Reading a designed binder against an HTH domain, one mutation at a time

The surface this binder covers is largely greasy: leucine-rich helix faces on the target, edged by loops and a strand, with acidic residues nearby. The target is an HTH domain-containing protein from the Terrabacteria group, and the binder is an 82-residue minibinder. Every structure and every outcome below is computed; none has been measured in an experiment.

Target sequence: MRGDRLLSILLQLQAGGRLTAPKLADRLEVSERTIHRDVEALSGAGVPVCAERGRGGRIALLDDVLFLYDRC
Starting binder sequence: SPSGPYLRFLSKLSNVRAGLNVIRAFAMADEDDLEAAARRVIENYDFSEEQKEAIREFREEIQNDEEAREMLREPKEFFQSQ

A model of the two together, with the target as the first chain:
Amino acid sequence: MRGDRLLSILLQLQAGGRLTAPKLADRLEVSERTIHRDVEALSGAGVPVCAERGRGGRIALLDDVLFLYDRC
Amino acid sequence: SPSGPYLRFLSKLSNVRAGLNVIRAFAMADEDDLEAAARRVIENYDFSEEQKEAIREFREEIQNDEEAREMLREPKEFFQSQ
Repeated sequence: MRGDRLLSILLQLQAGGRLTAPKLADRLEVSERTIHRDVEALSGAGVPVCAERGRGGRIALLDDVLFLYDRC
Repeated sequence: SPSGPYLRFLSKLSNVRAGLNVIRAFAMADEDDLEAAARRVIENYDFSEEQKEAIREFREEIQNDEEAREMLREPKEFFQSQ
């Protein structure tokens, strides 16, 4: 398990804007379930990222927001 | 987990894009000259005192944690591929 996957997700979002879990899973060669778990870990640690609800929801960085949940 | 210092830093800075730019500066620093990189970032950007403290703490944490410092390799490769 590589500890740098969380950074890879953030770098992808910084460069690509809003991305879906399938797109991230494909690029990082992990399952979509792994991506969802990683986004939850980022959010739970207080990193400002959000995901739209539902499958196919977009994941994005919250550049100017201090709110860490329910703001996407 | 070697990602802990990174997550704490990004959370404290409350601006993830600014935080990723600081990580970029650290990744591009020569041979772990992280103190100089931190000083340059603090001097060249208008961070609050709380944010400056977060940057200094992050530098110290990764300087003292080889696994965390090795995580800079991926951002370095990412930014060099631009």

In the starting model, binder helix 1 (Tyr6, Leu7, Leu10, Ser11) meets target Leu6, Leu7 and Ala45 to Val47. Binder helix 2 (Val16, Arg17, Leu20) meets target Leu10, Gln14, Pro48, Leu61 and Asp63. Binder helix 5 (Met71, Glu74, Phe78, Phe79) meets target Gly3, Asp4, Leu7, Ser8 and Leu11. Each design below mutates the working design, and its mutations are kept only if it is predicted to be better.

Evaluate how V16W/M71F affects this binder compared with the working design. Binder Val16, on helix 2, packs against target Pro48 and Leu61; binder Met71, on helix 5, packs against target Gly3 and Leu7.
Prediction: it probably underperforms the working design, which stays unchanged. The model gives no reliable placement for either new side chain. Both are larger aromatics, so crowding is a possible reason, but the pair can't be separated.

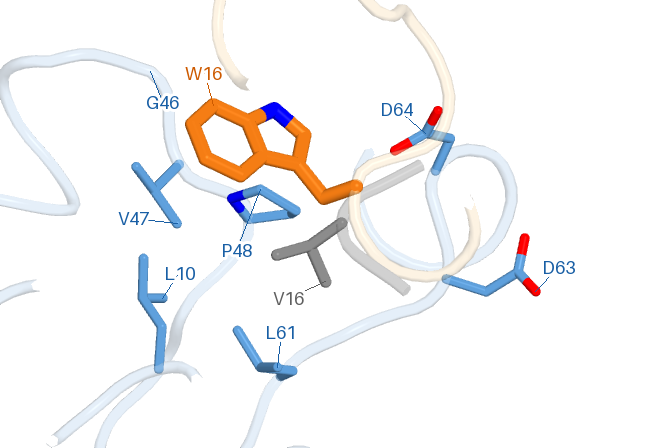
Close-up of V16W, with the old side chain gray, the new one orange and target residues Leu10, Gly46, Val47, Pro48, Leu61, Asp63 and Asp64 blue. Throughout, dashed lines are the polar contacts of just the one model drawn; a bond that most other predictions lack is treated as absent in the text.

Following M71F/E74R, how does the binder compare with the working design in its predicted binding to the target? Binder Met71 packs on target Gly3 and Leu7. Binder Glu74, also on helix 5, hydrogen-bonds to target Ser8 but lies close to target Asp4, a like charge.
Prediction: it binds far worse, and the working design stands. The new contacts can't be read with confidence. Arginine should have eased the clash of charges with Asp4, so charge alone doesn't explain this result.

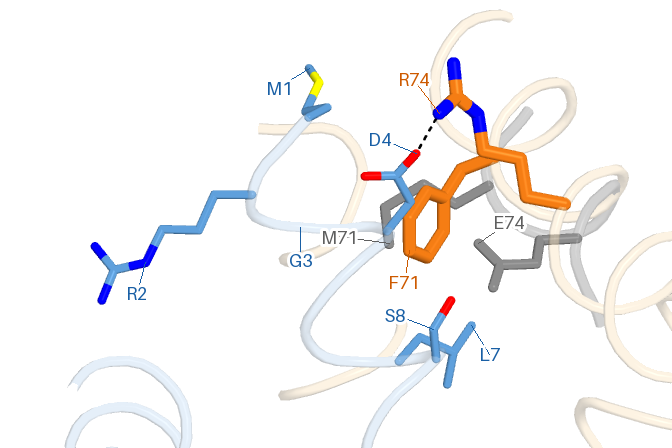
Close-up of M71F and E74R with target residues Met1, Arg2, Gly3, Asp4, Leu7 and Ser8.

Will V16S/R17L let the binder engage the target more strongly? Binder Val16 packs on target Pro48 and Leu61. Next to it, binder Arg17 forms a salt bridge with target Asp63, packs on Leu61 and Asp63, and hydrogen-bonds through its side chain to the backbone of target Gln14.
Prediction: no, much less strongly, so neither mutation is kept. The modelled interface is too uncertain to show new contacts. A likely reason is that leucine has no charge to offer Asp63, though V16S may contribute too.

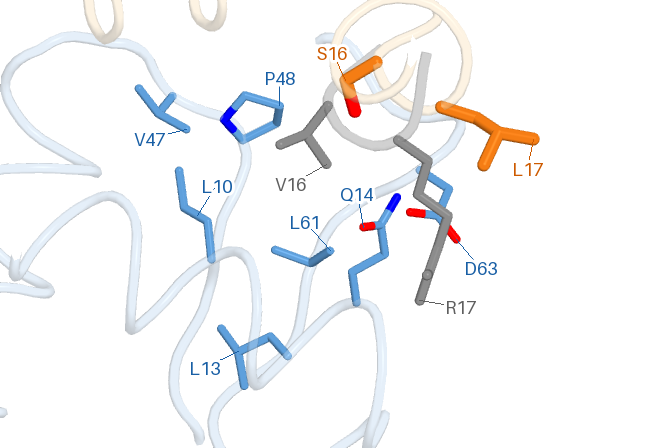
Close-up of R17L and V16S, the variant laid onto the earlier design's pose, with target residues Leu10, Leu13, Gln14, Val47, Pro48, Leu61 and Asp63.

When you have a moment, I would like to know how the Y6E/F78R variant compares with the working design in its predicted affinity. Binder Tyr6, on helix 1, packs on target Leu7; binder Phe78, on helix 5, packs on target Leu11.
Prediction: it falls short, and the working design is retained. Glu6 only grazes target Leu7, and Arg78 finds no lasting partner. The whole pose shifts: binder Leu7 leaves target Ala45, and binder Met71 leaves target Gly3 and Leu7. In return, binder Arg24 hydrogen-bonds to target Gln14 and binder Phe79 packs on target Gln12. Charged groups probably suit these leucines poorly.

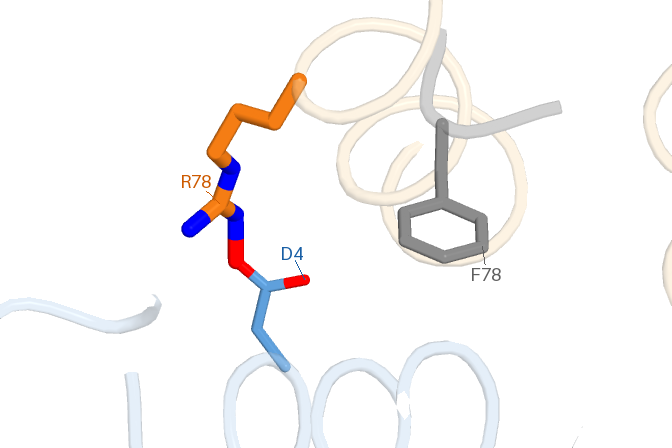
Close-up of F78R, the old binder laid onto the new pose, with target residue Asp4.

Tell me whether the S14W/F79S variant gains or loses predicted affinity for the target. Binder Ser14, in a loop, makes only slight contact with target Asp63; binder Phe79, on helix 5, packs on target Leu11.
Prediction: it loses affinity, and both mutations are dropped. Neither new residue is placed dependably. Serine is small and polar, so it probably covers Leu11 less well than phenylalanine, but S14W could share the blame.

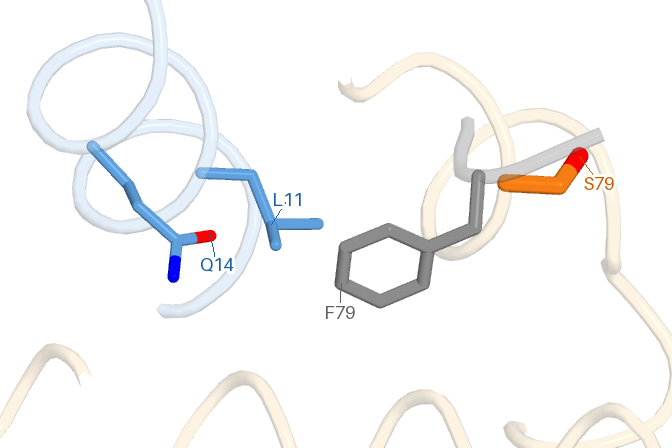
Close-up of F79S with target residues Leu11 and Gln14.

Evaluate how Y6E/I23L affects this binder compared with the working design. Binder Tyr6 packs on target Leu7, which binder Ile23, on helix 2, touches only lightly.
Prediction: it probably underperforms by a wide margin, and the working design stays. No trustworthy contacts emerge for either position. A negative charge facing target Leu7 is a plausible cause, while the part played by the milder I23L is unknown.

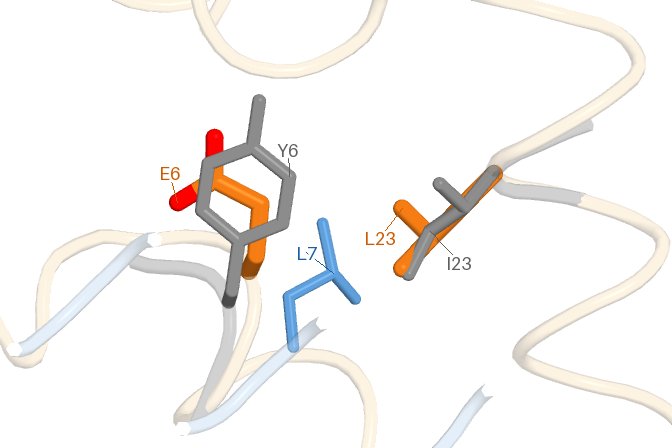
Close-up of Y6E and I23L with target residue Leu7.

Following L20I/I23M, how does the binder compare with the working design in its predicted binding? Binder Leu20, on helix 2, packs on target Leu10 and Gln14, and binder Ile23 lightly touches target Leu7.
Prediction: it binds far worse, and the design is set aside. The model is unsure where the new side chains sit. All the residues involved are nonpolar, so polarity doesn't explain the drop, and no readable contact does either.

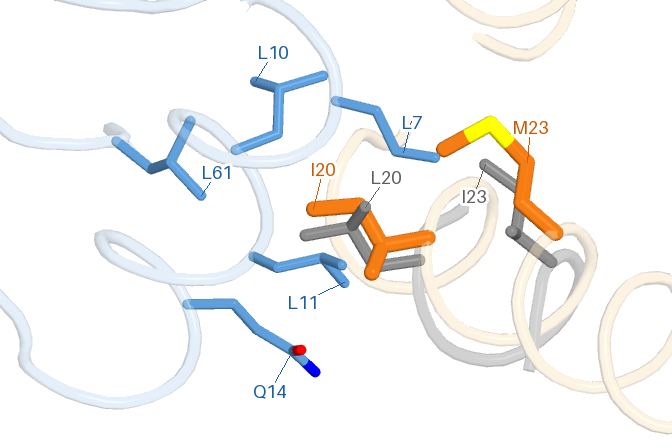
Close-up of L20I and I23M with target residues Leu7, Leu10, Leu11, Gln14 and Leu61.

Will S3Y/R17Y let the binder engage the target more strongly? Binder Ser3, at the start of helix 1, just reaches target Gly3. Binder Arg17 holds its salt bridge with target Asp63, its packing on Leu61 and Asp63, and its hydrogen bond to the backbone of Gln14.
Prediction: no, less strongly, so the working design continues as before. Contacts for both tyrosines remain unresolved. Losing the positive charge beside Asp63 may be the reason, though S3Y changes as well.

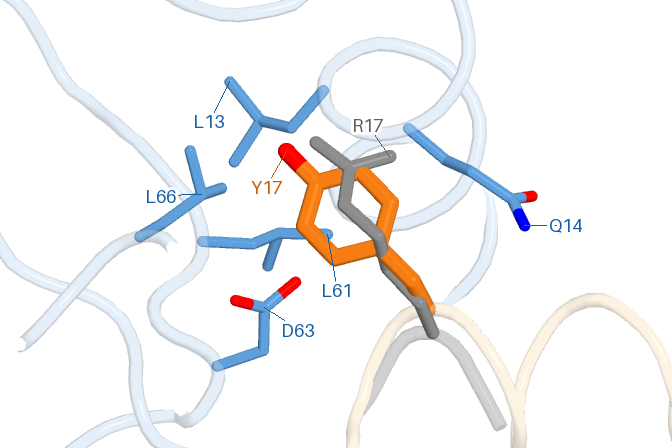
Close-up of R17Y with target residues Leu13, Gln14, Leu61, Asp63 and Leu66.

When you have a moment, I would like to know how the R17Y/E74H variant compares with the working design in its predicted affinity. Binder Arg17 has the contacts just described; binder Glu74 hydrogen-bonds to target Ser8 and packs on target Asp4 despite the matching charge.
Prediction: it falls short, and neither mutation is carried forward. The new interface can't be pinned down. Tyrosine again removes the charge that pairs with Asp63, a possible reason, but E74H can't be ruled out.

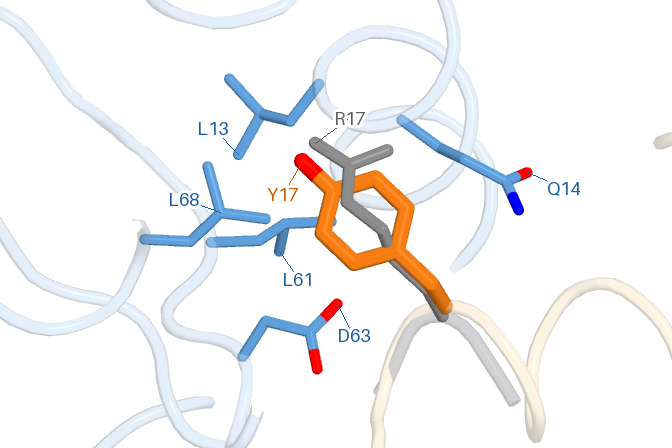
Close-up of R17Y with target residues Leu13, Gln14, Leu61, Asp63 and Leu68.

Tell me whether the S11A/P75V variant gains or loses predicted affinity. Binder Ser11, on helix 1, packs on target Gly46; binder Pro75, on helix 5, skims target Leu7 and Leu11.
Prediction: it gains affinity, and both mutations join the working design. Ala11 still packs on Gly46, and Val75 lightly touches target Met1, Leu7 and Leu11. Three contacts disappear: binder Leu7 with target Ala45, Met71 with Gly3, and the Glu74 hydrogen bond to Ser8. The contact changes therefore don't explain the gain.

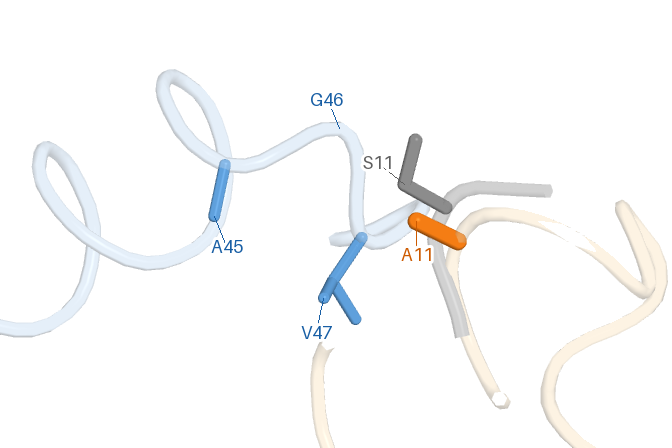
Close-up of S11A with target residues Ala45, Gly46 and Val47.

Evaluate how L7R/L20F affects this binder compared with the working design. Binder Leu7, on helix 1, packs on target Leu6 and Val47; binder Leu20 packs on target Leu10 and Gln14.
Prediction: it probably underperforms by a large margin, and the working design holds. Neither replacement has a dependable position. Arginine puts a charge among nonpolar residues, a likely problem, but L20F may also do harm.

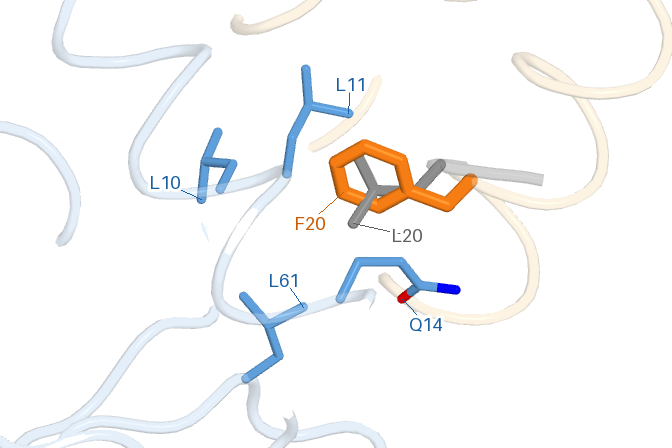
Close-up of L20F with target residues Leu10, Leu11, Gln14 and Leu61.

Following S14G/V16A, how does the binder compare with the working design in its predicted binding? Binder Ser14 faintly touches target Asp63, and binder Val16 packs on target Pro48 and Leu61.
Prediction: it binds better, and both mutations are kept. Ala16 still packs on Pro48 and Leu61, while Gly14 brushes Pro48 and Asp64. A small nonpolar side chain seems to be enough at position 16, though the two mutations can't be credited separately.

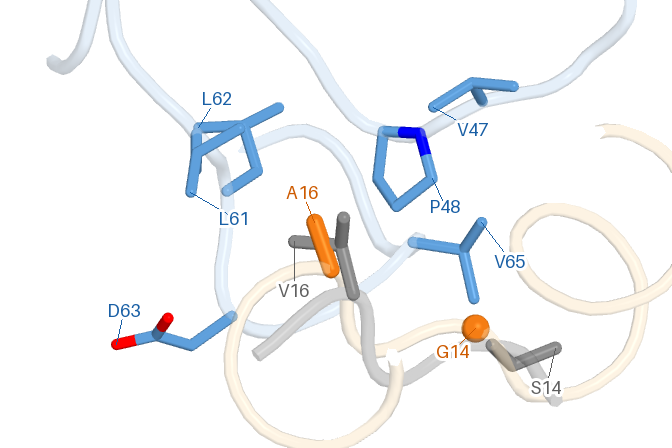
Close-up of V16A and S14G with target residues Val47, Pro48, Leu61, Leu62, Asp63 and Val65.

Will L7I/N15A let the binder engage the target more strongly? Binder Leu7 packs on target Leu6 and Val47; binder Asn15, in a loop, packs on target Asp63.
Prediction: no, about as strongly, so the working design is left alone. Ile7 has light contact with target Leu6, Leu10, Leu42, Ala45 and Val47, and Ala15 with Pro48, Leu62 and Asp63. Isoleucine matches leucine in size and greasiness, which may be why little changes.

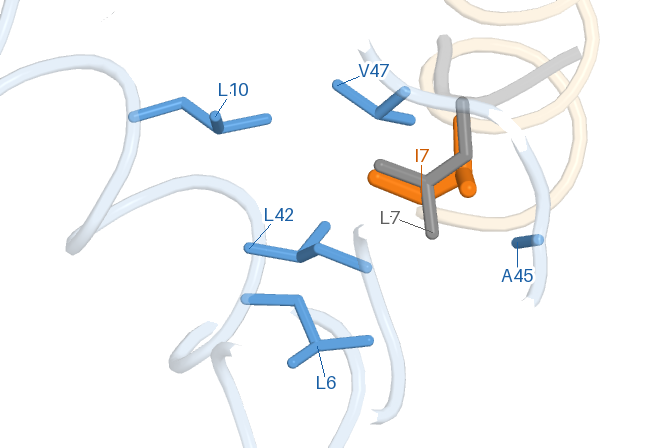
Close-up of L7I with target residues Leu6, Leu10, Leu42, Ala45 and Val47.

When you have a moment, I would like to know how the R17T/F78K variant compares with the working design in its predicted affinity. Binder Arg17 packs on and forms a salt bridge with target Asp63; binder Phe78 packs on target Leu11, Gln12 and Ala15.
Prediction: it falls short, and both mutations are rejected. Thr17 hydrogen-bonds to Asp63 through both backbone and side chain, and Lys78 hydrogen-bonds to target Ser8. Binder Leu7 loses target Leu6, and binder Leu20 loses target Leu61. The new hydrogen bonds probably don't make up for the lost salt bridge and aromatic packing.

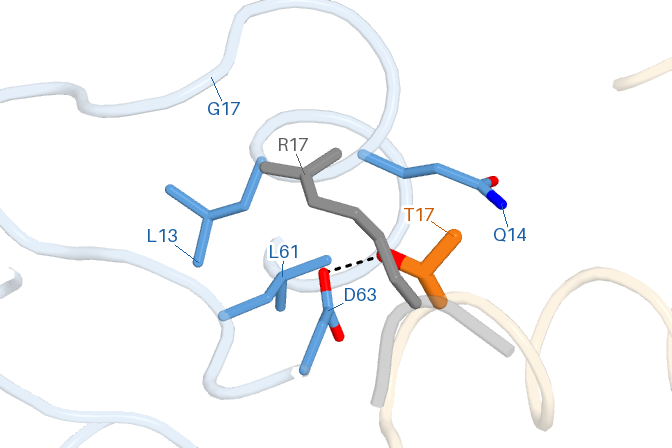
Close-up of R17T with target residues Leu13, Gln14, Gly17, Leu61 and Asp63.

Tell me whether the S3V/R24K variant gains or loses predicted affinity. Binder Ser3 barely meets target Gly3 and Asp4; binder Arg24, on helix 2, has no steady contact.
Prediction: it gains affinity, and both mutations enter the working design. Val3 now grazes target Leu7, and Lys24 still has no steady partner. Elsewhere, the Arg17 backbone hydrogen-bonds to target Gln14 and Val75 packs on target Leu7, while binder Tyr6 leaves target Leu7 and binder Leu7 leaves target Leu6. Valine's nonpolar side chain may suit Leu7 better than serine's.

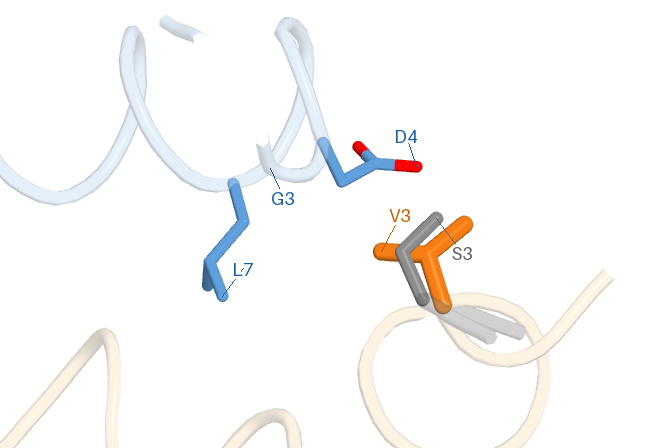
Close-up of S3V with target residues Gly3, Asp4 and Leu7.

Evaluate how R40E/Q80E affects this binder compared with the working design. Binder Arg40, on helix 3, and binder Gln80, on helix 5, both lack steady target contacts.
Prediction: it probably underperforms, so the working design remains. Glu40 and Glu80 make no steady contact either, so the interface offers no explanation.

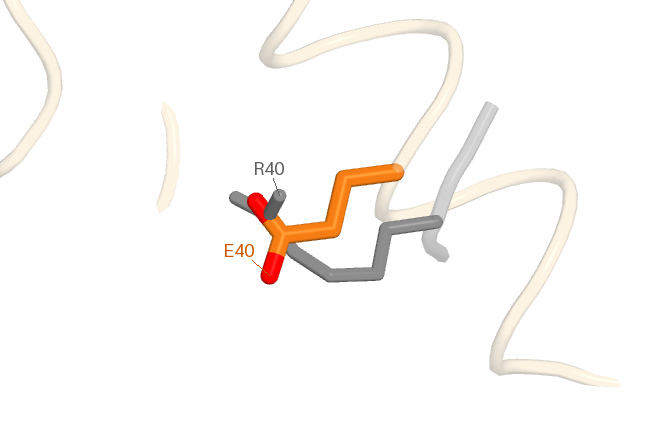
Close-up of R40E, with no target residue close enough to be drawn.

The best design overall is therefore the one that gained S3V/R24K, which also carries S11A, P75V, S14G and V16A. It is predicted to be far better than the start, with a confidently modelled interface.

Final binder sequence: SPVGPYLRFLAKLGNARAGLNVIKAFAMADEDDLEAAARRVIENYDFSEEQKEAIREFREEIQNDEEAREMLREVKEFFQSQ

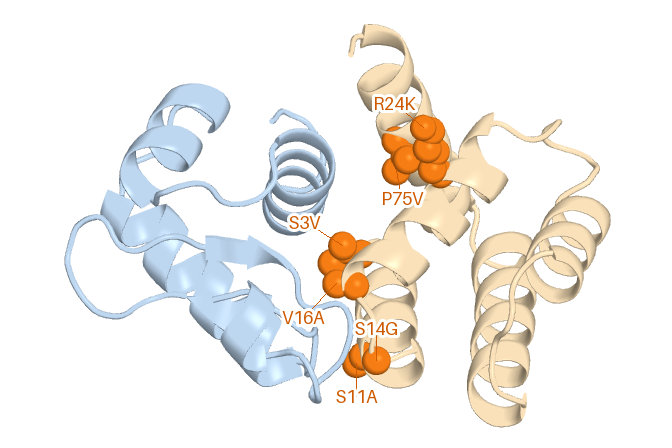
The whole final complex, target pale blue and binder pale orange, with side chains that differ from the start as orange spheres.

What does this target want from a binder? The predictions favor a greasy core: leucine at binder positions 7, 10 and 20, methionine at 71, and phenylalanine at 78 and 79, facing target leucines and Val47. Isoleucine is tolerated at 7, in a pair that changed little. Small nonpolar residues look suitable at 11 and 16, and valine at 3 and 75, though each arrived alongside another mutation. Arginine at 17 is worth keeping near target Asp63 and Gln14: leucine, tyrosine and threonine there all appeared in weaker designs. Glutamate at 74 also looks worth keeping, since arginine and histidine fared no better, though always with a partner mutation. Avoid charges at 6, 7 and 78, serine at 79, and casual swaps at 20 and 23, where even nonpolar changes came with large predicted losses. Positions without contacts deserve care too, as R40E/Q80E suggests.